A nanobody against a SmpA/OmlA domain protein

The target is a lipoprotein SmpA/OmlA domain-containing protein from Gammaproteobacteria. The site in question spans several strands and their adjoining loops, with aromatic and aliphatic side chains alongside charged ones.

Target sequence: MKTVIAIICSLFVYQSAYANDASISDRVTALENRISELEDQLRDSIGKNRWKDDVLWQRVKKDMTSRSIKSLLGKPGRIEESIFTTWYYHPTSKLYAFVWFDEDKVLGWKGPE

Starting nanobody (VHH) sequence: QVQLQESGGGLVQAGGSLRLSCAASGITIKDNNMAWYRQTPGKQRERIAIITFQGNTSYVDSVKGRFTISRDDAKNTMYLQMNSLIPEDTAVYYCNLIVLSGGSFIQFWGRGTQVTVSS

Residues are numbered sequentially along each chain, without an antibody numbering scheme. At the outset, the binder's CDR2 meets target K62, F84, W100, D102, L107 and W109, while CDR3 reaches target I83, F84, K94 and W100. Binder N33 in CDR1 lies against target F84 and W100, and framework R47 forms a salt bridge with target D102. All structures and effects here are computed, and none has been confirmed by experiment.

1. Binding with L100D, in CDR3, is predicted to improve over the starting design. The leucine only grazes target K94 and W100, and the aspartate only grazes W100, so the contacts do not explain the gain. This mutant becomes the running best.

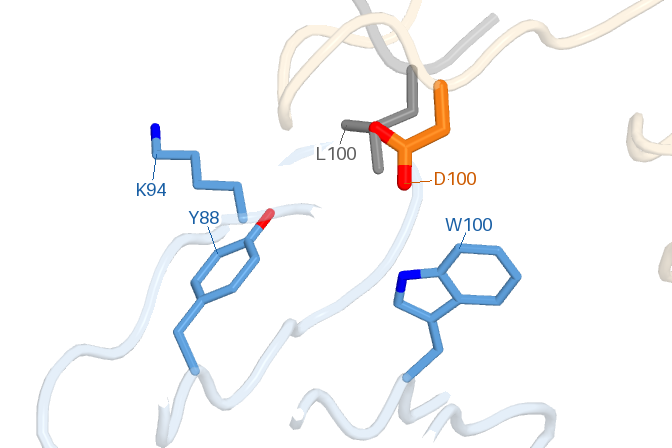
L100D is shown near target Y88, K94 and W100, with the old side chain gray, the new one orange and target residues blue. Here and below, any dashes link polar atoms that lie close in one sampled model; a bond that most other predictions lack is treated as absent in the text.

2. Adding T57I/S58N to CDR2 is expected to make binding tighter. Binder position 57 hydrogen-bonds to target K62 through its backbone with either side chain. At position 58, asparagine keeps the serine's hydrogen bond to target D102, adds one to K62 and rests against L107. An amide can donate and accept at once, which plausibly suits this acid and base, although neither replacement is tested alone. Both are carried forward.

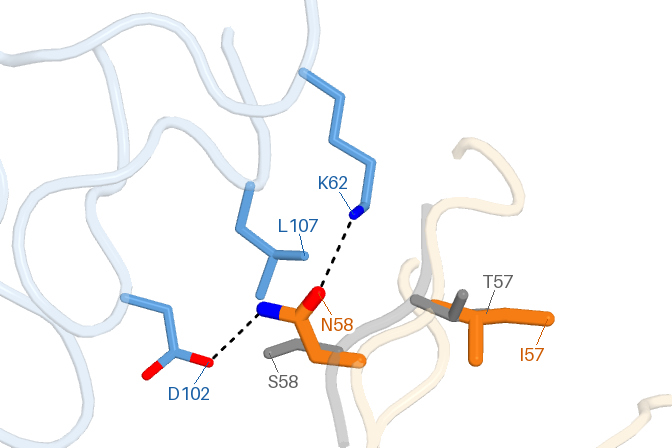
T57I/S58N is shown with target K62, D102 and L107.

3. With N33F/G102F, predicted binding decreases relative to the running best. In CDR1, F33 touches target F84 and W100, whereas N33 in the running best touches only W100. In CDR3, the glycine's faint contact with target Y96 gives way to a ring lying against L95. These added nonpolar contacts do not account for the loss, and neither replacement is kept.

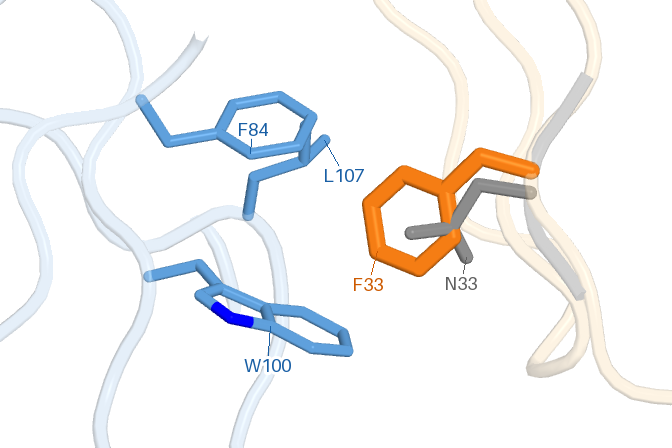
N33F is shown with target F84, W100 and L107.

4. The D100M mutant looks, as modelled, like neither a better nor a worse binder than the running best. Binder D100 by now rests against target W100, and methionine extends the contact to target Y88 and F98. Reaching more aromatic surface from this position apparently earns nothing, and the aspartate stays.

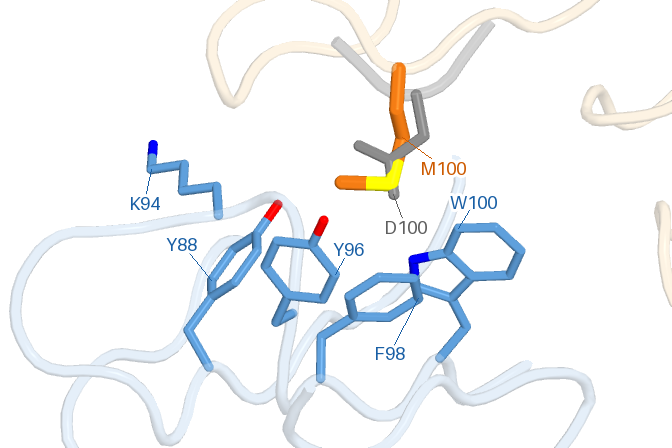
D100M is shown with target Y88, F98 and W100.

5. Binding with N56D/D100M is predicted to worsen greatly. Binder N56 lies against target K62 and L107 and hydrogen-bonds to the L107 backbone, while aspartate retains only the K62 contact. Binder position 100 touches target W100 either way. Since D100M alone is neutral, N56D is the likely cause, perhaps because a carboxylate cannot replace the amide as a hydrogen-bond donor. The mutant is set aside.

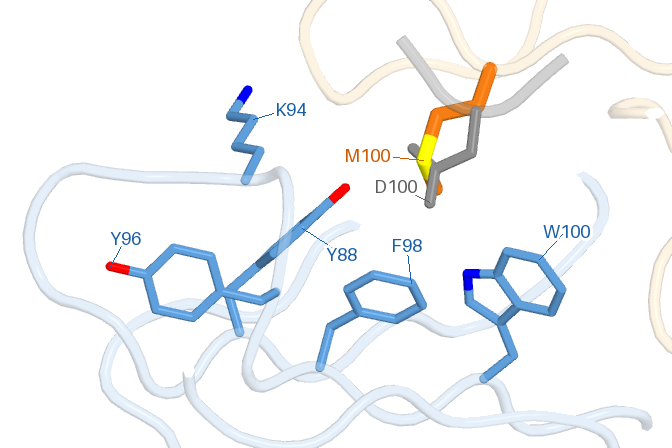
D100M, from the N56D/D100M mutant, is shown with target Y88, F98 and W100.

6. Adding T52V/Q54M to CDR2 is expected to make binding much tighter. Valine has a methyl where threonine has a hydroxyl, and it touches target W100 as well as L107. Methionine gives up the glutamine's hydrogen bond to the target W109 backbone and lies along G108 and W109. Nearby, binder F53 gains contact with target F98, while binder I50 loses target L107. Nonpolar side chains seem to suit this largely hydrophobic patch, though this pair alone cannot divide the credit. Both replacements join the running best.

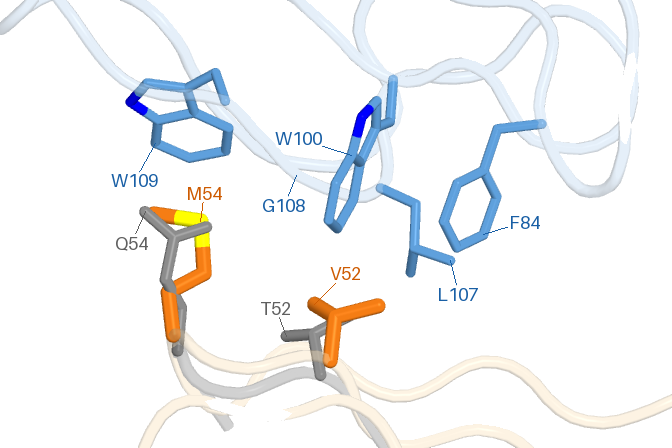
T52V/Q54M is shown with target W100, L107, G108 and W109.

7. With I98M/G103N in CDR3, binding is expected to fall below that of the running best. Methionine meets target I83 as isoleucine does. Binder G103 skims target E80, Y88 and K94, and asparagine skims only E80 and K94. Binder I50 regains target L107, but binder F53 loses target F98. That shift may matter, though the contacts give no clear cause. Neither replacement is retained.

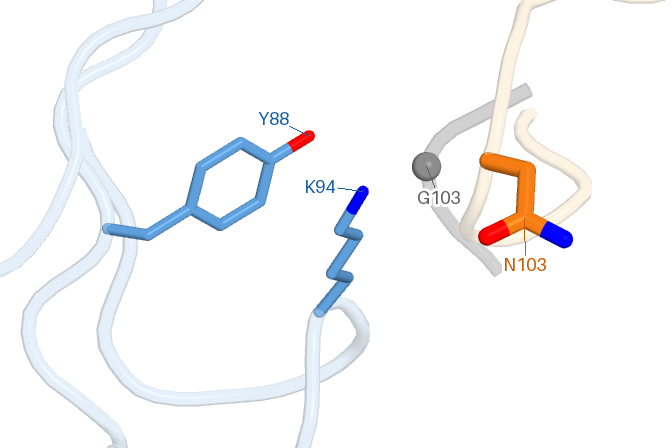
G103N is shown with target Y88 and K94.

8. The F53G/G103D mutant is modelled as a worse binder than the running best. The ring of binder F53 sits against target F98 and W100, and glycine leaves no steady contact in its place. Aspartate at binder position 103 merely brushes target K94. Lost aromatic packing is the more evident explanation, but it is not isolated. The running best is unchanged.

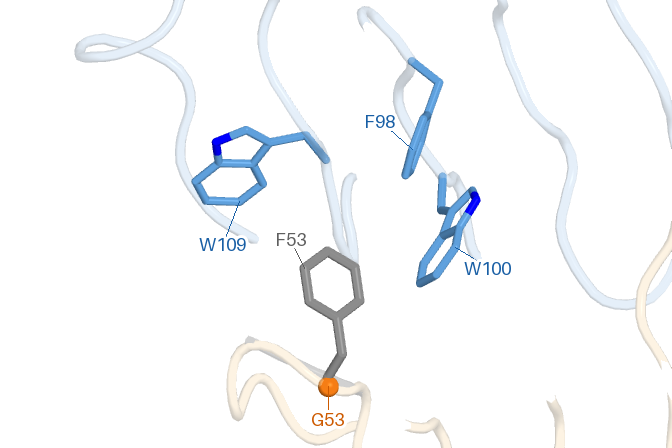
F53G is shown with target F98, W100 and W109.

9. Predicted binding with F105H worsens. This CDR3 phenylalanine touches target I83, F84 and W100, while histidine holds the first two and loses W100. A smaller, more polar ring probably covers this hydrophobic cluster less well, and the phenylalanine stays.

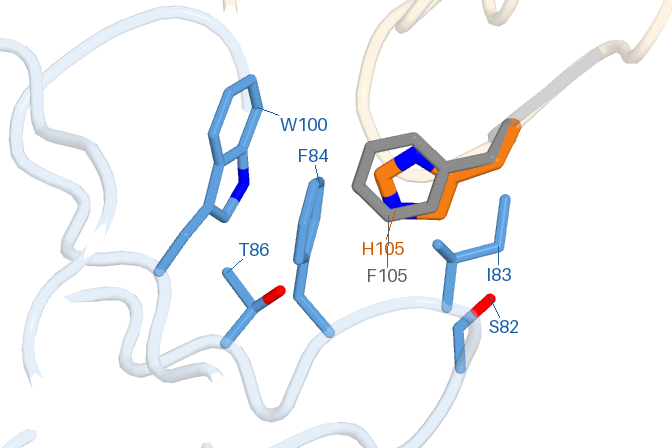
F105H is shown with target I83, F84 and W100.

10. Adding F53L/N58S to the binder is expected to make binding weaker. Leucine at position 53 loses target F98 and scarcely reaches W100, although binder M54 now contacts both. Serine at position 58 keeps target D102 and L107 but loses the hydrogen bond to K62. Either loss could contribute, and the pair is dropped.

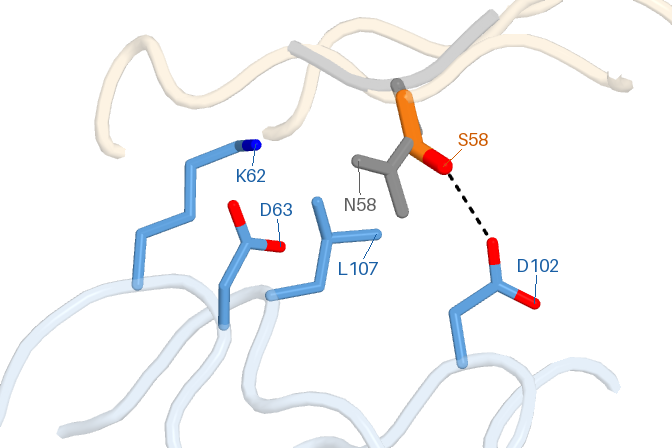
N58S is shown with target K62, D102 and L107.

11. With N56Q/I98A, computed binding decreases relative to the running best. Glutamine preserves the contacts of binder N56, including the hydrogen bond to the target L107 backbone. Alanine hardly reaches target I83, and binder Q107 loses that residue too. Elsewhere, binder F53 loses target F98, binder M54 gains target F98 and W100, and the backbone of binder G102 bonds to target Y88. Uncovering target I83 is a plausible cost, but so much rearrangement leaves the cause uncertain. Neither replacement is kept.

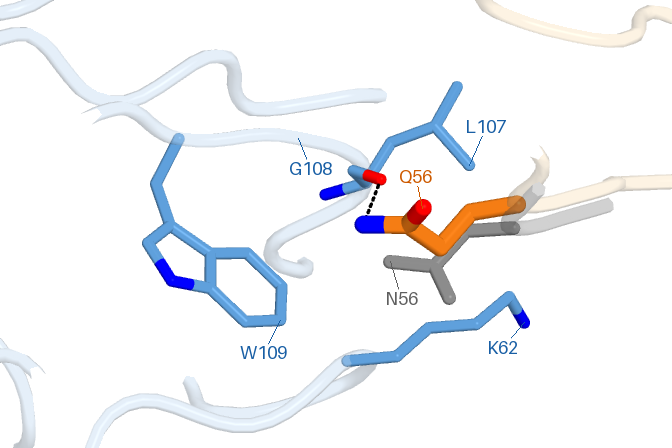
N56Q is shown with target K62, L107, G108 and W109.

12. The V52T/N58S mutant looks, in prediction, like a far worse binder than the running best. Threonine stays against target L107 and hydrogen-bonds to its backbone, but loses the valine's contact with target W100. Serine forfeits the hydrogen bonds to target K62 and D102, and only grazes D102 and L107. Nonpolar and polar contacts are lost together, which may explain the size of the drop. The binder keeps V52 and N58.

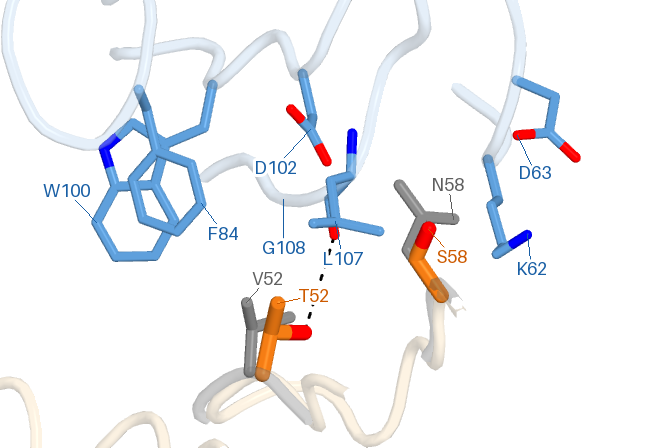
V52T/N58S is shown with target K62, W100, D102 and L107.

13. Binding with M54N/N58S is predicted to worsen. Where methionine lies along target G108 and W109, the shorter, polar asparagine makes only glancing contact with them and with L107. Serine at binder position 58 keeps just the bond to target D102. The two effects cannot be separated, and the mutant is discarded.

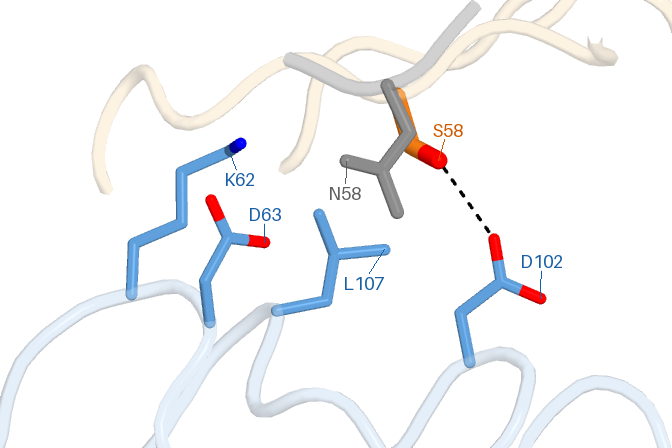
N58S, from the M54N/N58S mutant, is shown with target K62, D102 and L107.

14. Adding V52D to the binder is expected to make binding much weaker. Aspartate touches target W100 and hydrogen-bonds to it, but leaves L107. Binder N56 also loses its contact with target K62, as does binder D100 with target W100. The new bond probably cannot repay the cost of stripping water from a charge among hydrophobic residues. Valine remains.

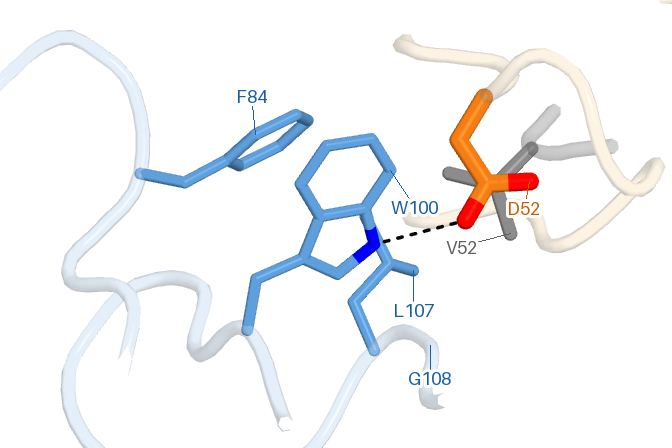
V52D is shown with target F84, W100, L107 and G108.

15. With V52N, binding is expected to decrease relative to the running best. Like threonine, asparagine contacts target L107 and bonds to its backbone while losing target W100. This single replacement supports the inference that nonpolar contact with both residues is worth more here than a hydrogen bond. It is not carried forward.

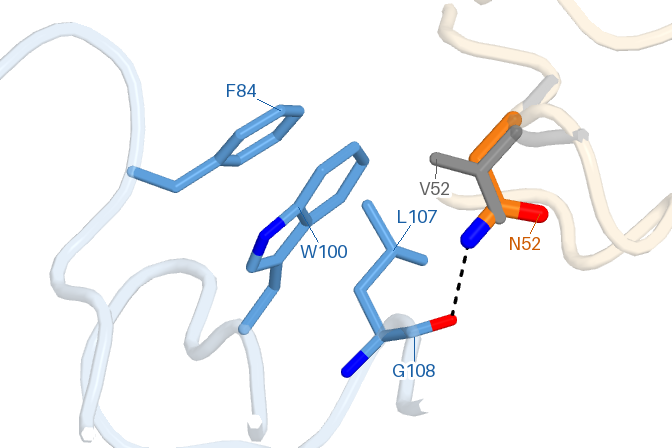
V52N is shown with target F84, W100, L107 and G108.

16. The I50T/M54R mutant is modelled as a far worse binder than the running best. Beforehand, binder I50 rests on target F84, and binder M54 on target G108 and W109. The mutant cannot be placed reliably on the target, so its contacts are unknown. Putting polar and charged groups at two nonpolar contacts may be responsible, and neither replacement is kept.

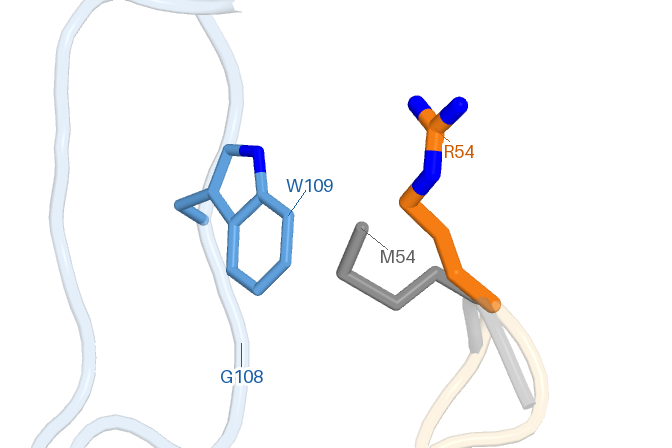
M54R is shown with target G108 and W109, with the mutant superimposed on the earlier design's pose.

The best design overall is the mutant from trial 6, which carries T52V/Q54M/T57I/S58N/L100D. It is predicted to bind far better than the starting nanobody, and its interface is modelled with confidence.

Final sequence: QVQLQESGGGLVQAGGSLRLSCAASGITIKDNNMAWYRQTPGKQRERIAIIVFMGNINYVDSVKGRFTISRDDAKNTMYLQMNSLIPEDTAVYYCNLIVDSGGSFIQFWGRGTQVTVSS

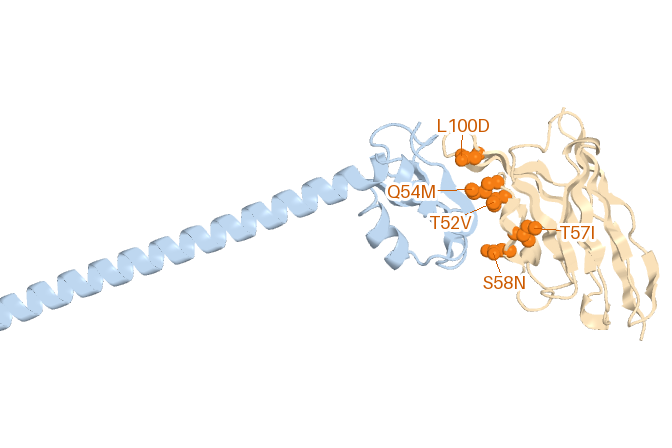
The whole final complex is shown with the target pale blue, the binder pale orange and the side chains that differ from the start as orange spheres.

The predictions favor a binder that covers the target's hydrophobic surface with nonpolar side chains, chiefly from CDR2. The clearest cases are valine at binder position 52, spanning target W100 and L107, and phenylalanine at CDR3 position 105, against target I83, F84 and W100. Paired replacements suggest, less firmly, keeping binder F53 against target F98 and W100, binder M54 along target G108 and W109, and the isoleucines at binder positions 50 and 98 on target F84 and I83.

Polar groups are favored where they have matching partners. Binder N56 bonds to the target L107 backbone, and binder N58, which arrives together with I57, bridges target K62 and D102. Binder R47 keeps its salt bridge to target D102 but is never varied. At binder position 100, aspartate is preferred to leucine, and methionine does about as well as aspartate.

The predictions disfavor polar side chains at binder position 52, aspartate especially, and histidine at 105. They probably also disfavor aspartate at 56, loss of the ring at 53, and polar or charged residues at 50 and 54. Extra contact alone is no guide: phenylalanines at binder positions 33 and 102 touch more of the target, yet together they lower predicted binding.